Minibinder changes against a Sel1 repeat family protein

The binder covered a mostly helical surface of a Sel1 repeat family protein from Gammaproteobacteria, where aromatic and aliphatic side chains lay among short loops and charged residues. All structures and outcomes described here were computed, and none was measured in an experiment.

Target sequence: MALSAVSVTPLAIASGSECDRLASIAADPDHQATPVDYGGIDGARVIEVCGQAVFEFPENGRYWVQLGRGYLKLDRGQAMLEAFEKARELQYPVAWFALAVVYHTGNGIPQADLSLAETLYQDAYRRGVGYAALGLARLYDEPESPFFDLEKSDVWQSRFDALFNRLG

Starting binder, 86 residues: MSESEKRIKKLAKELVELLKSGKATPNEVAKIAKEKTNSEDELRELIEELEKLKKEQDPETQKLIFQAIGLLALWYPWDYKPSRKN

The two are predicted to dock like this:
Amino acid sequence: MALSAVSVTPLAIASGSECDRLASIAADPDHQATPVDYGGIDGARVIEVCGQAVFEFPENGRYWVQLGRGYLKLDRGQAMLEAFEKARELQYPVAWFALAVVYHTGNGIPQADLSLAETLYQDAYRRGVGYAALGLARLYDEPESPFFDLEKSDVWQSRFDALFNRLG
Amino acid sequence: MSESEKRIKKLAKELVELLKSGKATPNEVAKIAKEKTNSEDELRELIEELEKLKKEQDPETQKLIFQAIGLLALWYPWDYKPSRKN
């Protein structure tokens, strides 16, 4: 104990575990707390708490992805992208999925990039992010897109369904 | 047409107007959509109505509607519940 054996309780509050509580991602196979859907994200609280978590644990990619969700919620697109990219640099698998969704939907960036989204989803899937299969199924099920391909969509939808049926 | 369907159709039109006028961002529209739908079925109906309305909009409004649907369909994953295949 650094100061007093009994007095360090407030300093022992782990910003990381609070970041997990506030912003855990259902799509993250390594989430450490009950997932919080996007509607339950308090962007300001997540930025504050997860910002502290990445300051204390800069090599933890999970906290960087969770921080990016806070930025997305507040329409802070560039900060969101930097956080997700940092998580990818740290090799955190769900970062590929998060970036894929960003480029798929265009949320937080000037323009969508479906070719990049496809590549990022494929990488996320190979890294164990099962939700990437759902992302690909939807990418291929957009009739006005050059990626429209119902056979591919059905394959990826089946892969997603099989993964979650095996786990449930 | 059920009362739920009438309400969802009206809601979809209101959300598109908020996006088109610049009074709400896709994030704000997605939040309103979640607050004003009472079930997974209603949200699915809303997304379908948004897709229909999107086709009739200018390209900039289409981008905004697409982004709102993206939030609802891919960032709000609670709408998909994995279950048995049957």

At the start, the binder's helix 4 supplied most of the interface. Its W75 lay among target Y38, L72, F84, A98, V101 and V102, with binder F66, Q67, L71, A73 and L74 making contacts nearby. Binder N27 reached the target from helix 2, as did Y76 and P82 from the C-terminal loop. Each mutant was made from the best design so far and compared with it.

1. The first change was A73->S in binder helix 4, where the alanine's backbone formed a hydrogen bond with target R138. Against the target, this mutant was predicted to perform worse than the starting design, and it was dropped. It had no reliable placement on the target. Serine keeps the same backbone, so the old contact does not explain the result, although serine's lower preference for helices may have mattered.

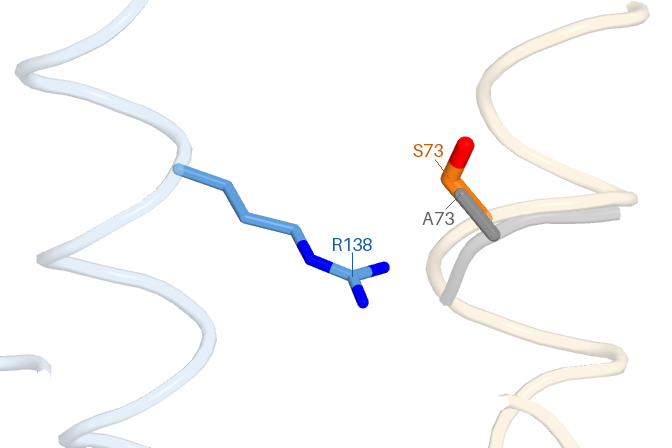
A73->S beside target R138, with the old side chain in gray, the new one in orange and target residues in blue. Dashes in these pictures mark polar contacts in a single prediction; only those that persist from model to model count as bonds in the text.

2. P77->R replaced a proline in the binder's C-terminal loop that only grazed target Y131. With it in place, the target was predicted to be engaged less well than by the starting design, and the proline stayed. The binding position became uncertain. Since the old contact was so slight, the proline may have mattered more for holding the loop in shape, which a flexible arginine would not do.

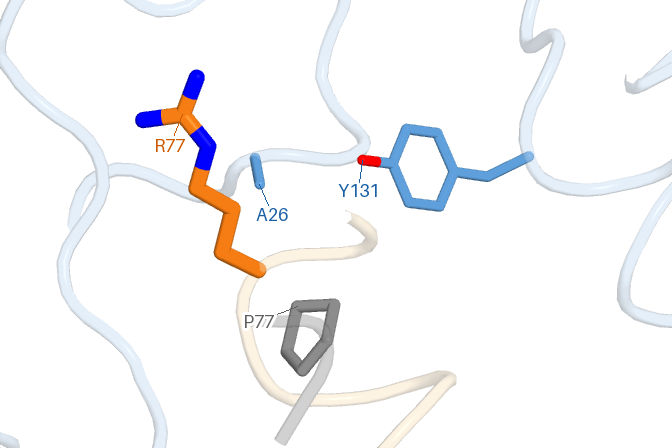
P77->R with target A26 and Y131.

3. L71->V and L74->D were made together in helix 4. Binder L71 had rested against target Y38 and N107, and binder L74 against target V101, H104 and R138. The result was a far looser predicted binder than the starting design, and it was discarded. No dependable arrangement of the complex emerged. Valine has a shorter reach than leucine, and aspartate would bring a charge up to the nonpolar target V101, so either change could have been responsible.

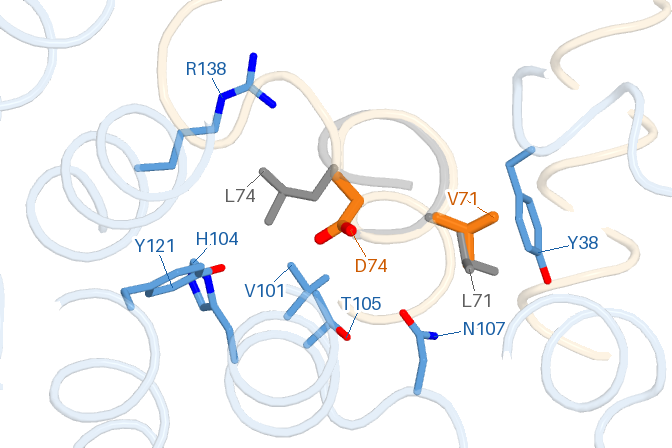
L71->V and L74->D laid onto the earlier design's pose, with target residues including Y38, V101, H104, N107 and R138.

4. F66->Y in helix 4 was paired with P77->G in the loop. The phenylalanine had lain against target H104, T105 and E142, while the proline brushed target Y131. Once these changes were made, the predicted interaction was undermined, and neither was kept. The mutant could not be positioned with confidence. Glycine may have slackened the loop, in line with the reading of mutant 2, but the added hydroxyl of tyrosine could also have been a poor fit.

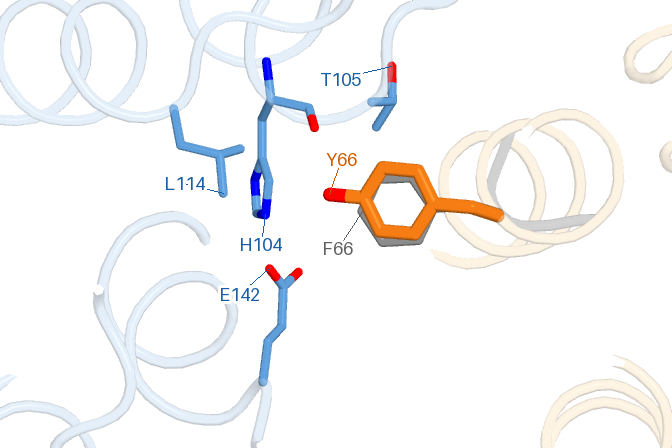
F66->Y laid onto the earlier design's pose, with target H104, T105, L114 and E142.

5. This mutant combined V29->A and K31->D in helix 2 with D79->V in the loop. None of the old residues had a lasting contact with the target. It was predicted to perform better than the starting design and became the best design so far, with all three changes carried forward. Binder D31 formed a salt bridge with target K73, whereas binder A29 and V79 made no stable contact.

The binder also shifted on the target. Its K34 paired with target D37, its Q67 settled against target N107, and its Y80 reached target L134. Binder A73 lost its bond to target R138, and binder W75 drew away from target F84 and V102. Putting an acid in place of a lysine near target K73 is a plausible source of the gain, but that change was not tested alone.

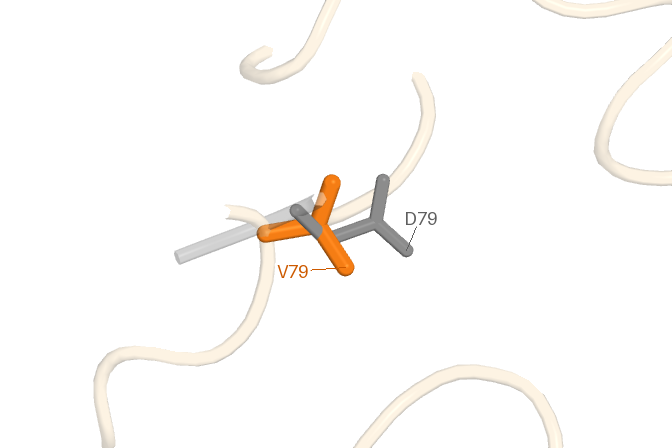
D79->V, with no target residue close enough to be drawn.

6. Y76->I, P77->N and Y80->F all fell in the binder's C-terminal loop. Y76 had covered target D37, Y38 and G39 and hydrogen-bonded to the G39 backbone. Binder P77 had touched target A26 and Y131, and binder Y80 target L134 and R138. With these changes, predicted engagement was far worse than for the best design so far, and they were set aside. The complex had no trustworthy geometry. An aromatic ring, both tyrosine hydroxyls and the proline's rigidity went at once, so the cost could not be assigned to any one of them.

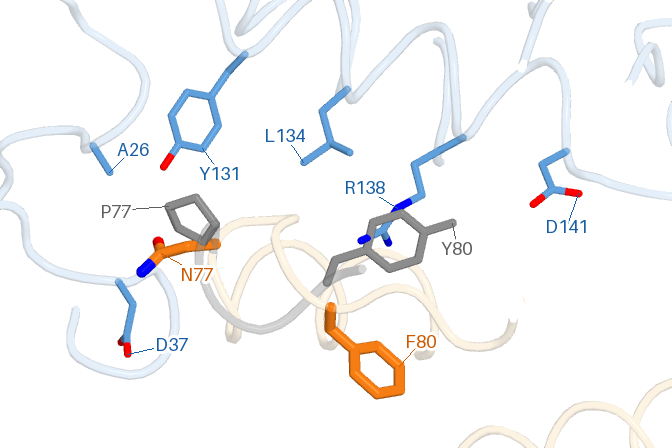
P77->N and Y80->F with target residues including A26, Y131, L134 and R138.

7. Q67->H was a single change in helix 4. The glutamine had lain along target G106 and N107, hydrogen-bonding to the G106 backbone and, through its own backbone, to N107. The mutant was expected to bind far more loosely than the best design so far, so glutamine remained. Its placement was unresolved. This target loop probably needs a slender, flexible side chain with an amide that can reach its backbone, and histidine's rigid ring presents its polar atoms differently.

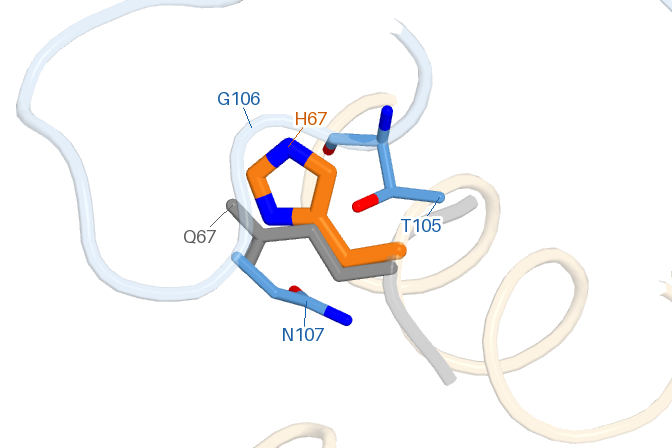
Q67->H with target T105, G106 and N107.

8. K63->L, Q67->I and L71->F were combined along helix 4. Binder K63 had hydrogen-bonded to the backbone of target P110, binder Q67 had held target G106 and N107, and binder L71 had leaned on target Y38 and N107. The changes severely undermined the predicted interaction and were not retained. No convincing binding position was found. Leucine and isoleucine side chains cannot form hydrogen bonds, and phenylalanine may have crowded its site. Given mutant 7, losing the glutamine could have been enough.

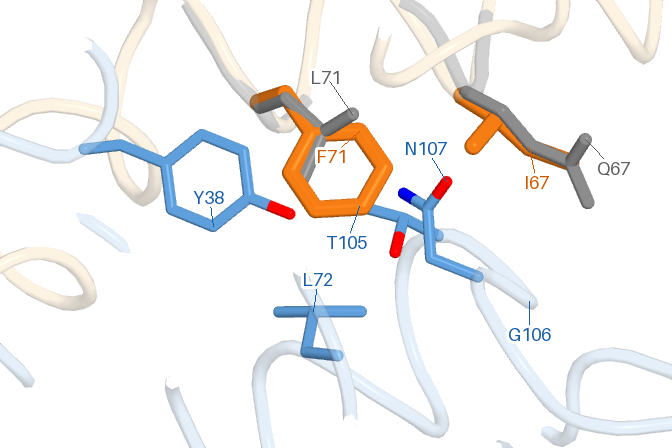
Q67->I and L71->F laid onto the earlier design's pose, with target Y38, L72, T105, G106 and N107.

9. N27->S in helix 2 came with F66->W in helix 4. The asparagine had hydrogen-bonded to target Y38, D75 and the L72 backbone and touched target K73, while the phenylalanine met target H104, T105 and E142. Predicted performance was worse than that of the best design so far, which stayed unchanged. Binder S27 kept only the bond to target Y38. Binder W66 stayed against target T105 and E142 and bonded to the H104 backbone, and binder Y80 left target L134. Serine was probably too short to sustain the asparagine's network, though the bulkier tryptophan may have shared the cost.

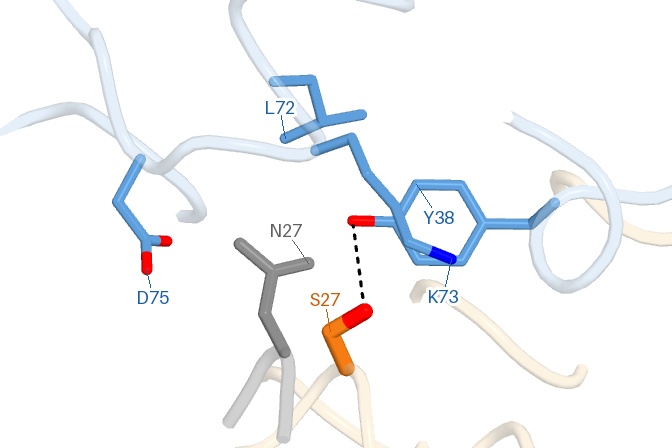
N27->S with target Y38, L72, K73 and D75.

10. K34->H in helix 2 was made alongside E40->I in helix 3. The lysine had formed a salt bridge with target D37, and the glutamate had no persistent target contact. With both in place, the target was predicted to be engaged far better, and this mutant became the best design so far. Binder H34 lay against target G39, while binder I40 stayed out of the interface.

Binder A30 now met target Y38, and binder Q67 gained a bond to the target T105 backbone. Binder N27 traded its earlier contacts with target Y38 and K73 for a bond from its own backbone to Y38. A compact ring over a glycine may have let helix 2 sit more snugly, but an indirect effect of the isoleucine could not be excluded.

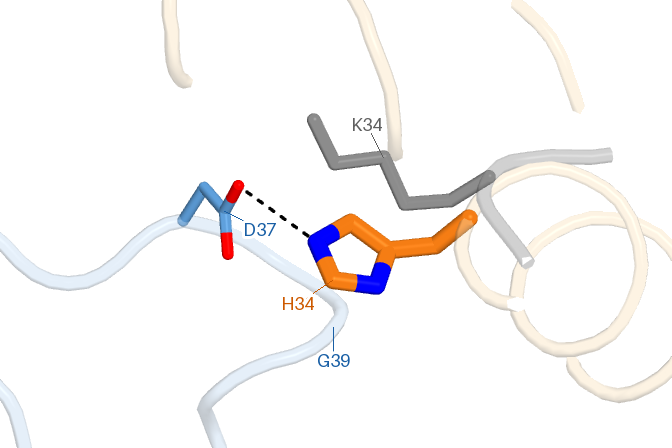
K34->H with target D37 and G39.

11. This mutant carried Q67->I and L74->A in helix 4 and R84->I near the C terminus. Binder Q67 had bonded to the target T105 backbone and touched N107, and binder L74 had met target V101 and R138. Binder R84 had formed salt bridges with target D141 and D154 and a hydrogen bond with S153. The result was a much looser predicted binder than the best design so far, and it was abandoned. Its position on the target was undetermined. Each change removed a polar group or nonpolar bulk from the interface, so all three could have contributed.

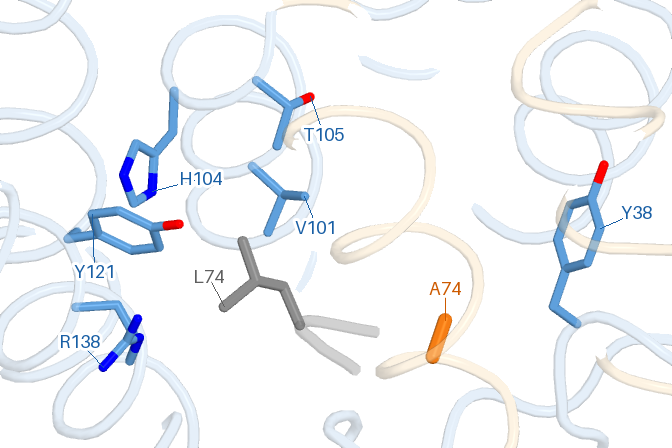
L74->A laid onto the earlier design's pose, with target residues including V101, H104 and R138.

12. K85->R altered the binder's next-to-last residue, which had no regular contact with the target. Once it was made, the predicted interaction was preserved at about the level of the best design so far, and the change was not adopted. Binder R85 only skimmed target D154. Exchanging one positive side chain for another on a probably mobile tail would be expected to matter little.

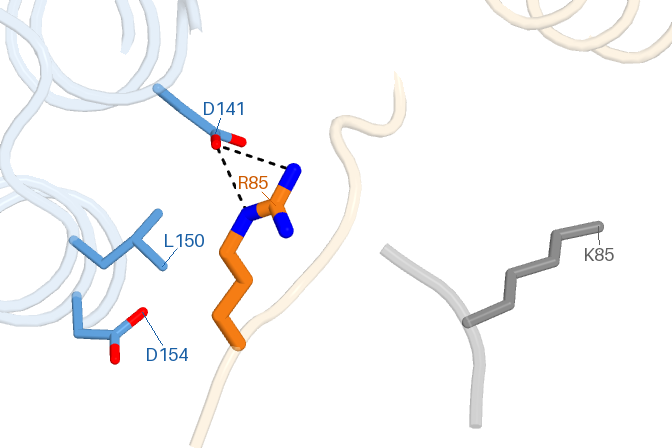
K85->R with the old binder laid onto the new pose, showing target D141, L150 and D154.

13. Q62->R lay early in helix 4, where the glutamine had made no sustained target contact. The mutant was predicted to perform better and replaced the best design so far. Binder R62 formed a salt bridge with target E144. The longer, positive side chain probably helped by reaching an acid at the edge of the site while leaving the central contacts intact.

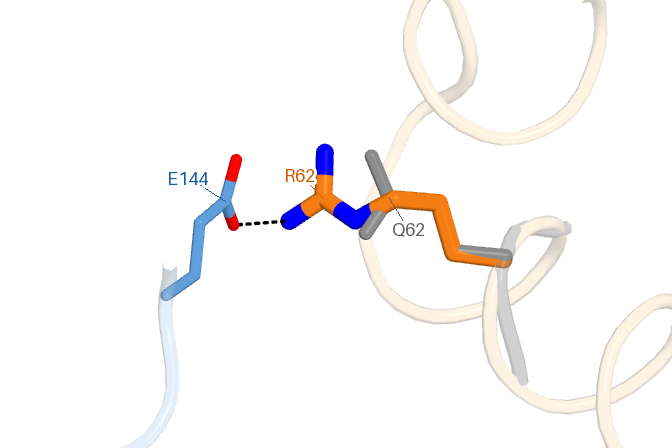
Q62->R with target E144.

14. P82->R replaced a tail proline that lightly touched target Q157. With this change, the target was predicted to be engaged about as well as by the best design so far, and the proline was kept. Binder R82 paired with target D161 and binder R84 met target L150, but the bridge from binder R62 to target E144 disappeared. The gains and the loss may have cancelled, or these outlying contacts may have carried little weight.

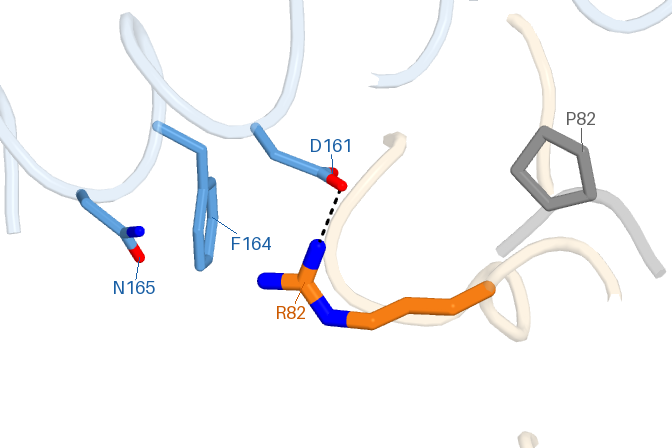
P82->R with the old binder laid onto the new pose, showing target D161, F164 and N165.

15. R84->S shortened a tail residue that no longer held a stable target contact in the best design so far. The mutant was predicted to be about as tight a binder, and it was not carried forward. The serine made no lasting contact either. The arginine's earlier salt bridges therefore appeared dispensable, which hinted that mutant 11 had suffered mainly from its helix 4 changes.

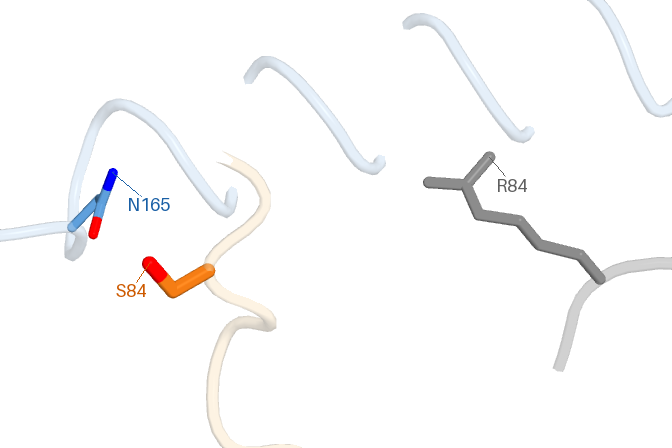
R84->S with the old binder laid onto the new pose, showing target N165.

16. P82->R and K85->R were next tried together. The proline had grazed target Q157, and the lysine had no consistent partner. The predicted interaction was essentially preserved, and the best design so far stood. Neither arginine held on to the target. The bridge to target D161 seen in mutant 14 did not recur, suggesting that the tail had no fixed seat.

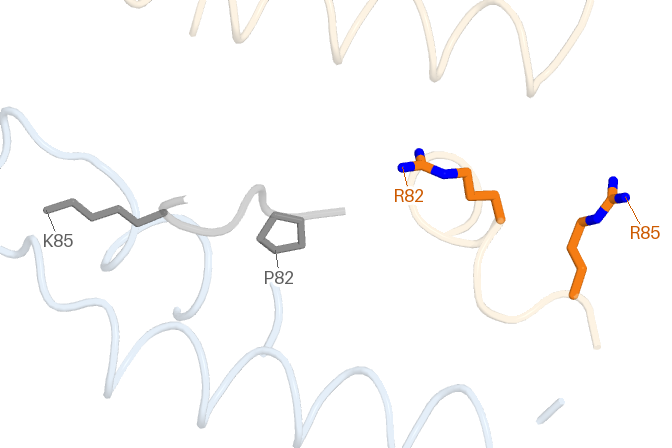
P82->R and K85->R with the old binder laid onto the new pose and no target residue close enough to be drawn.

17. R62->K and F66->Q were both in helix 4. The arginine had paired with target E144, and the phenylalanine had rested on target H104 and T105. This mutant was predicted to perform worse than the best design so far and was dropped. Binder K62 kept the salt bridge, and binder Q67 gained a contact with target G106, but binder Q66 made only faint contact with target H104, T105 and E142. Loss of the ring's close fit was the likelier cause, although the changes were not separated.

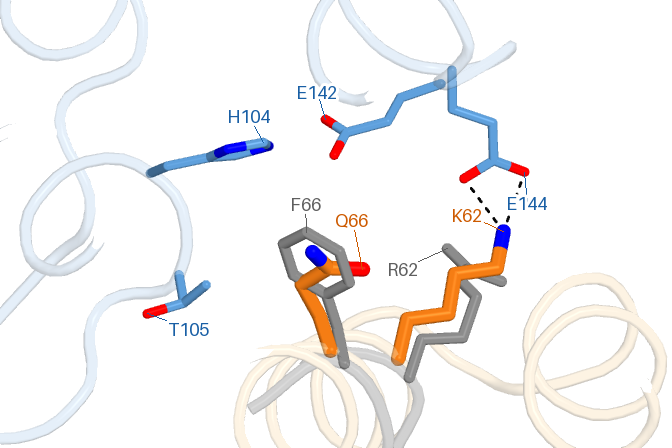
R62->K and F66->Q with target H104, T105, E142 and E144.

18. Y76->L changed the loop residue just after helix 4, whose ring had lain against target A26, V36 and D37. With leucine there, predicted engagement was far worse than for the best design so far, and tyrosine was retained. Binder L76 lost those contacts and instead bonded through its backbone to target Y131. Binder N27 lost its backbone bond to target Y38, and binder Q67 lost its bond to the target G106 backbone and its close fit against T105. New contacts from binder N27 to target D75 and from binder H34 to target D37 and G40 did not compensate. The broad tyrosine probably helped seat the whole binder, which would also fit the isoleucine result in mutant 6.

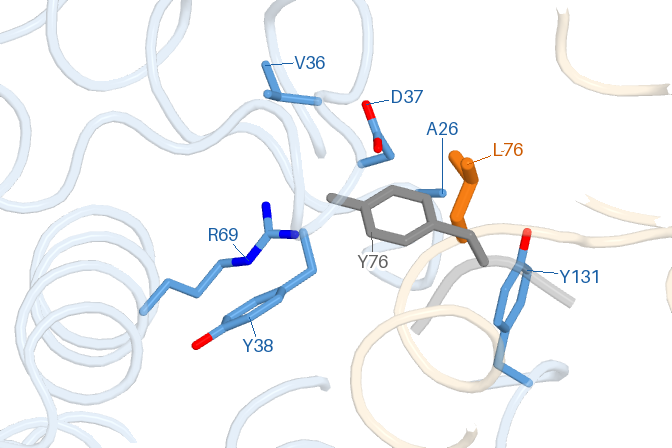
Y76->L with target residues including A26, V36, D37 and Y131.

The best design overall was mutant 13, which carried V29->A, K31->D, K34->H, E40->I, Q62->R and D79->V. It had a confidently modelled interface and was predicted to bind far better than the starting design.

Final binder: MSESEKRIKKLAKELVELLKSGKATPNEAADIAHEKTNSIDELRELIEELEKLKKEQDPETRKLIFQAIGLLALWYPWVYKPSRKN

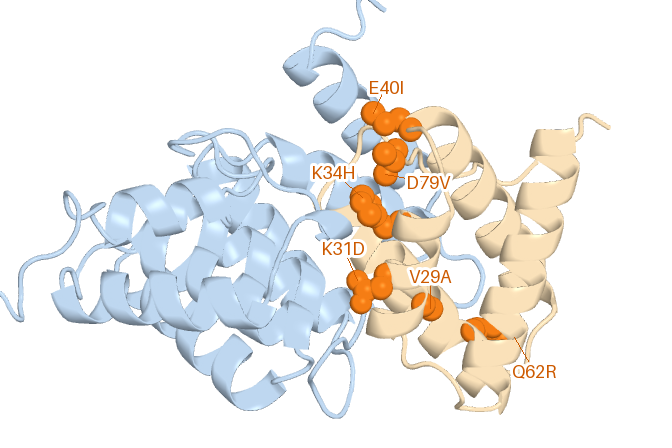
The whole final complex, with the target in pale blue, the binder in pale orange and side chains that differ from the start as orange spheres.

Against this target, the predictions favored a nonpolar center on helix 4 with well-placed polar groups around it. Binder W75, which was never varied, lay among target I25, L72, F84, A98 and V101. It was flanked by leucines at binder 71 and 74, and phenylalanine at 66 covered target H104 and T105, although these three were only replaced in combinations. The clearest single-position preferences were glutamine at binder 67, for the backbone of target T105 and G106, and tyrosine at 76, against target A26, V36 and D37. Alanine at 73 and proline at 77 were also preferred to the alternatives tried.

At the edges, the favored design placed binder N27 by the backbone of target L72 and K73, an acid at binder 31 facing target K73, a histidine at 34 over target G39, and a positive side chain at 62 facing target E144. Binder E51 and Y80 met target R138. The predictions argued against shrinking or charging the central nonpolar residues, replacing binder Q67, putting an aliphatic residue at 76 or loosening the loop at 77. They showed no benefit from the changes tried at binder tail positions 82, 84 and 85.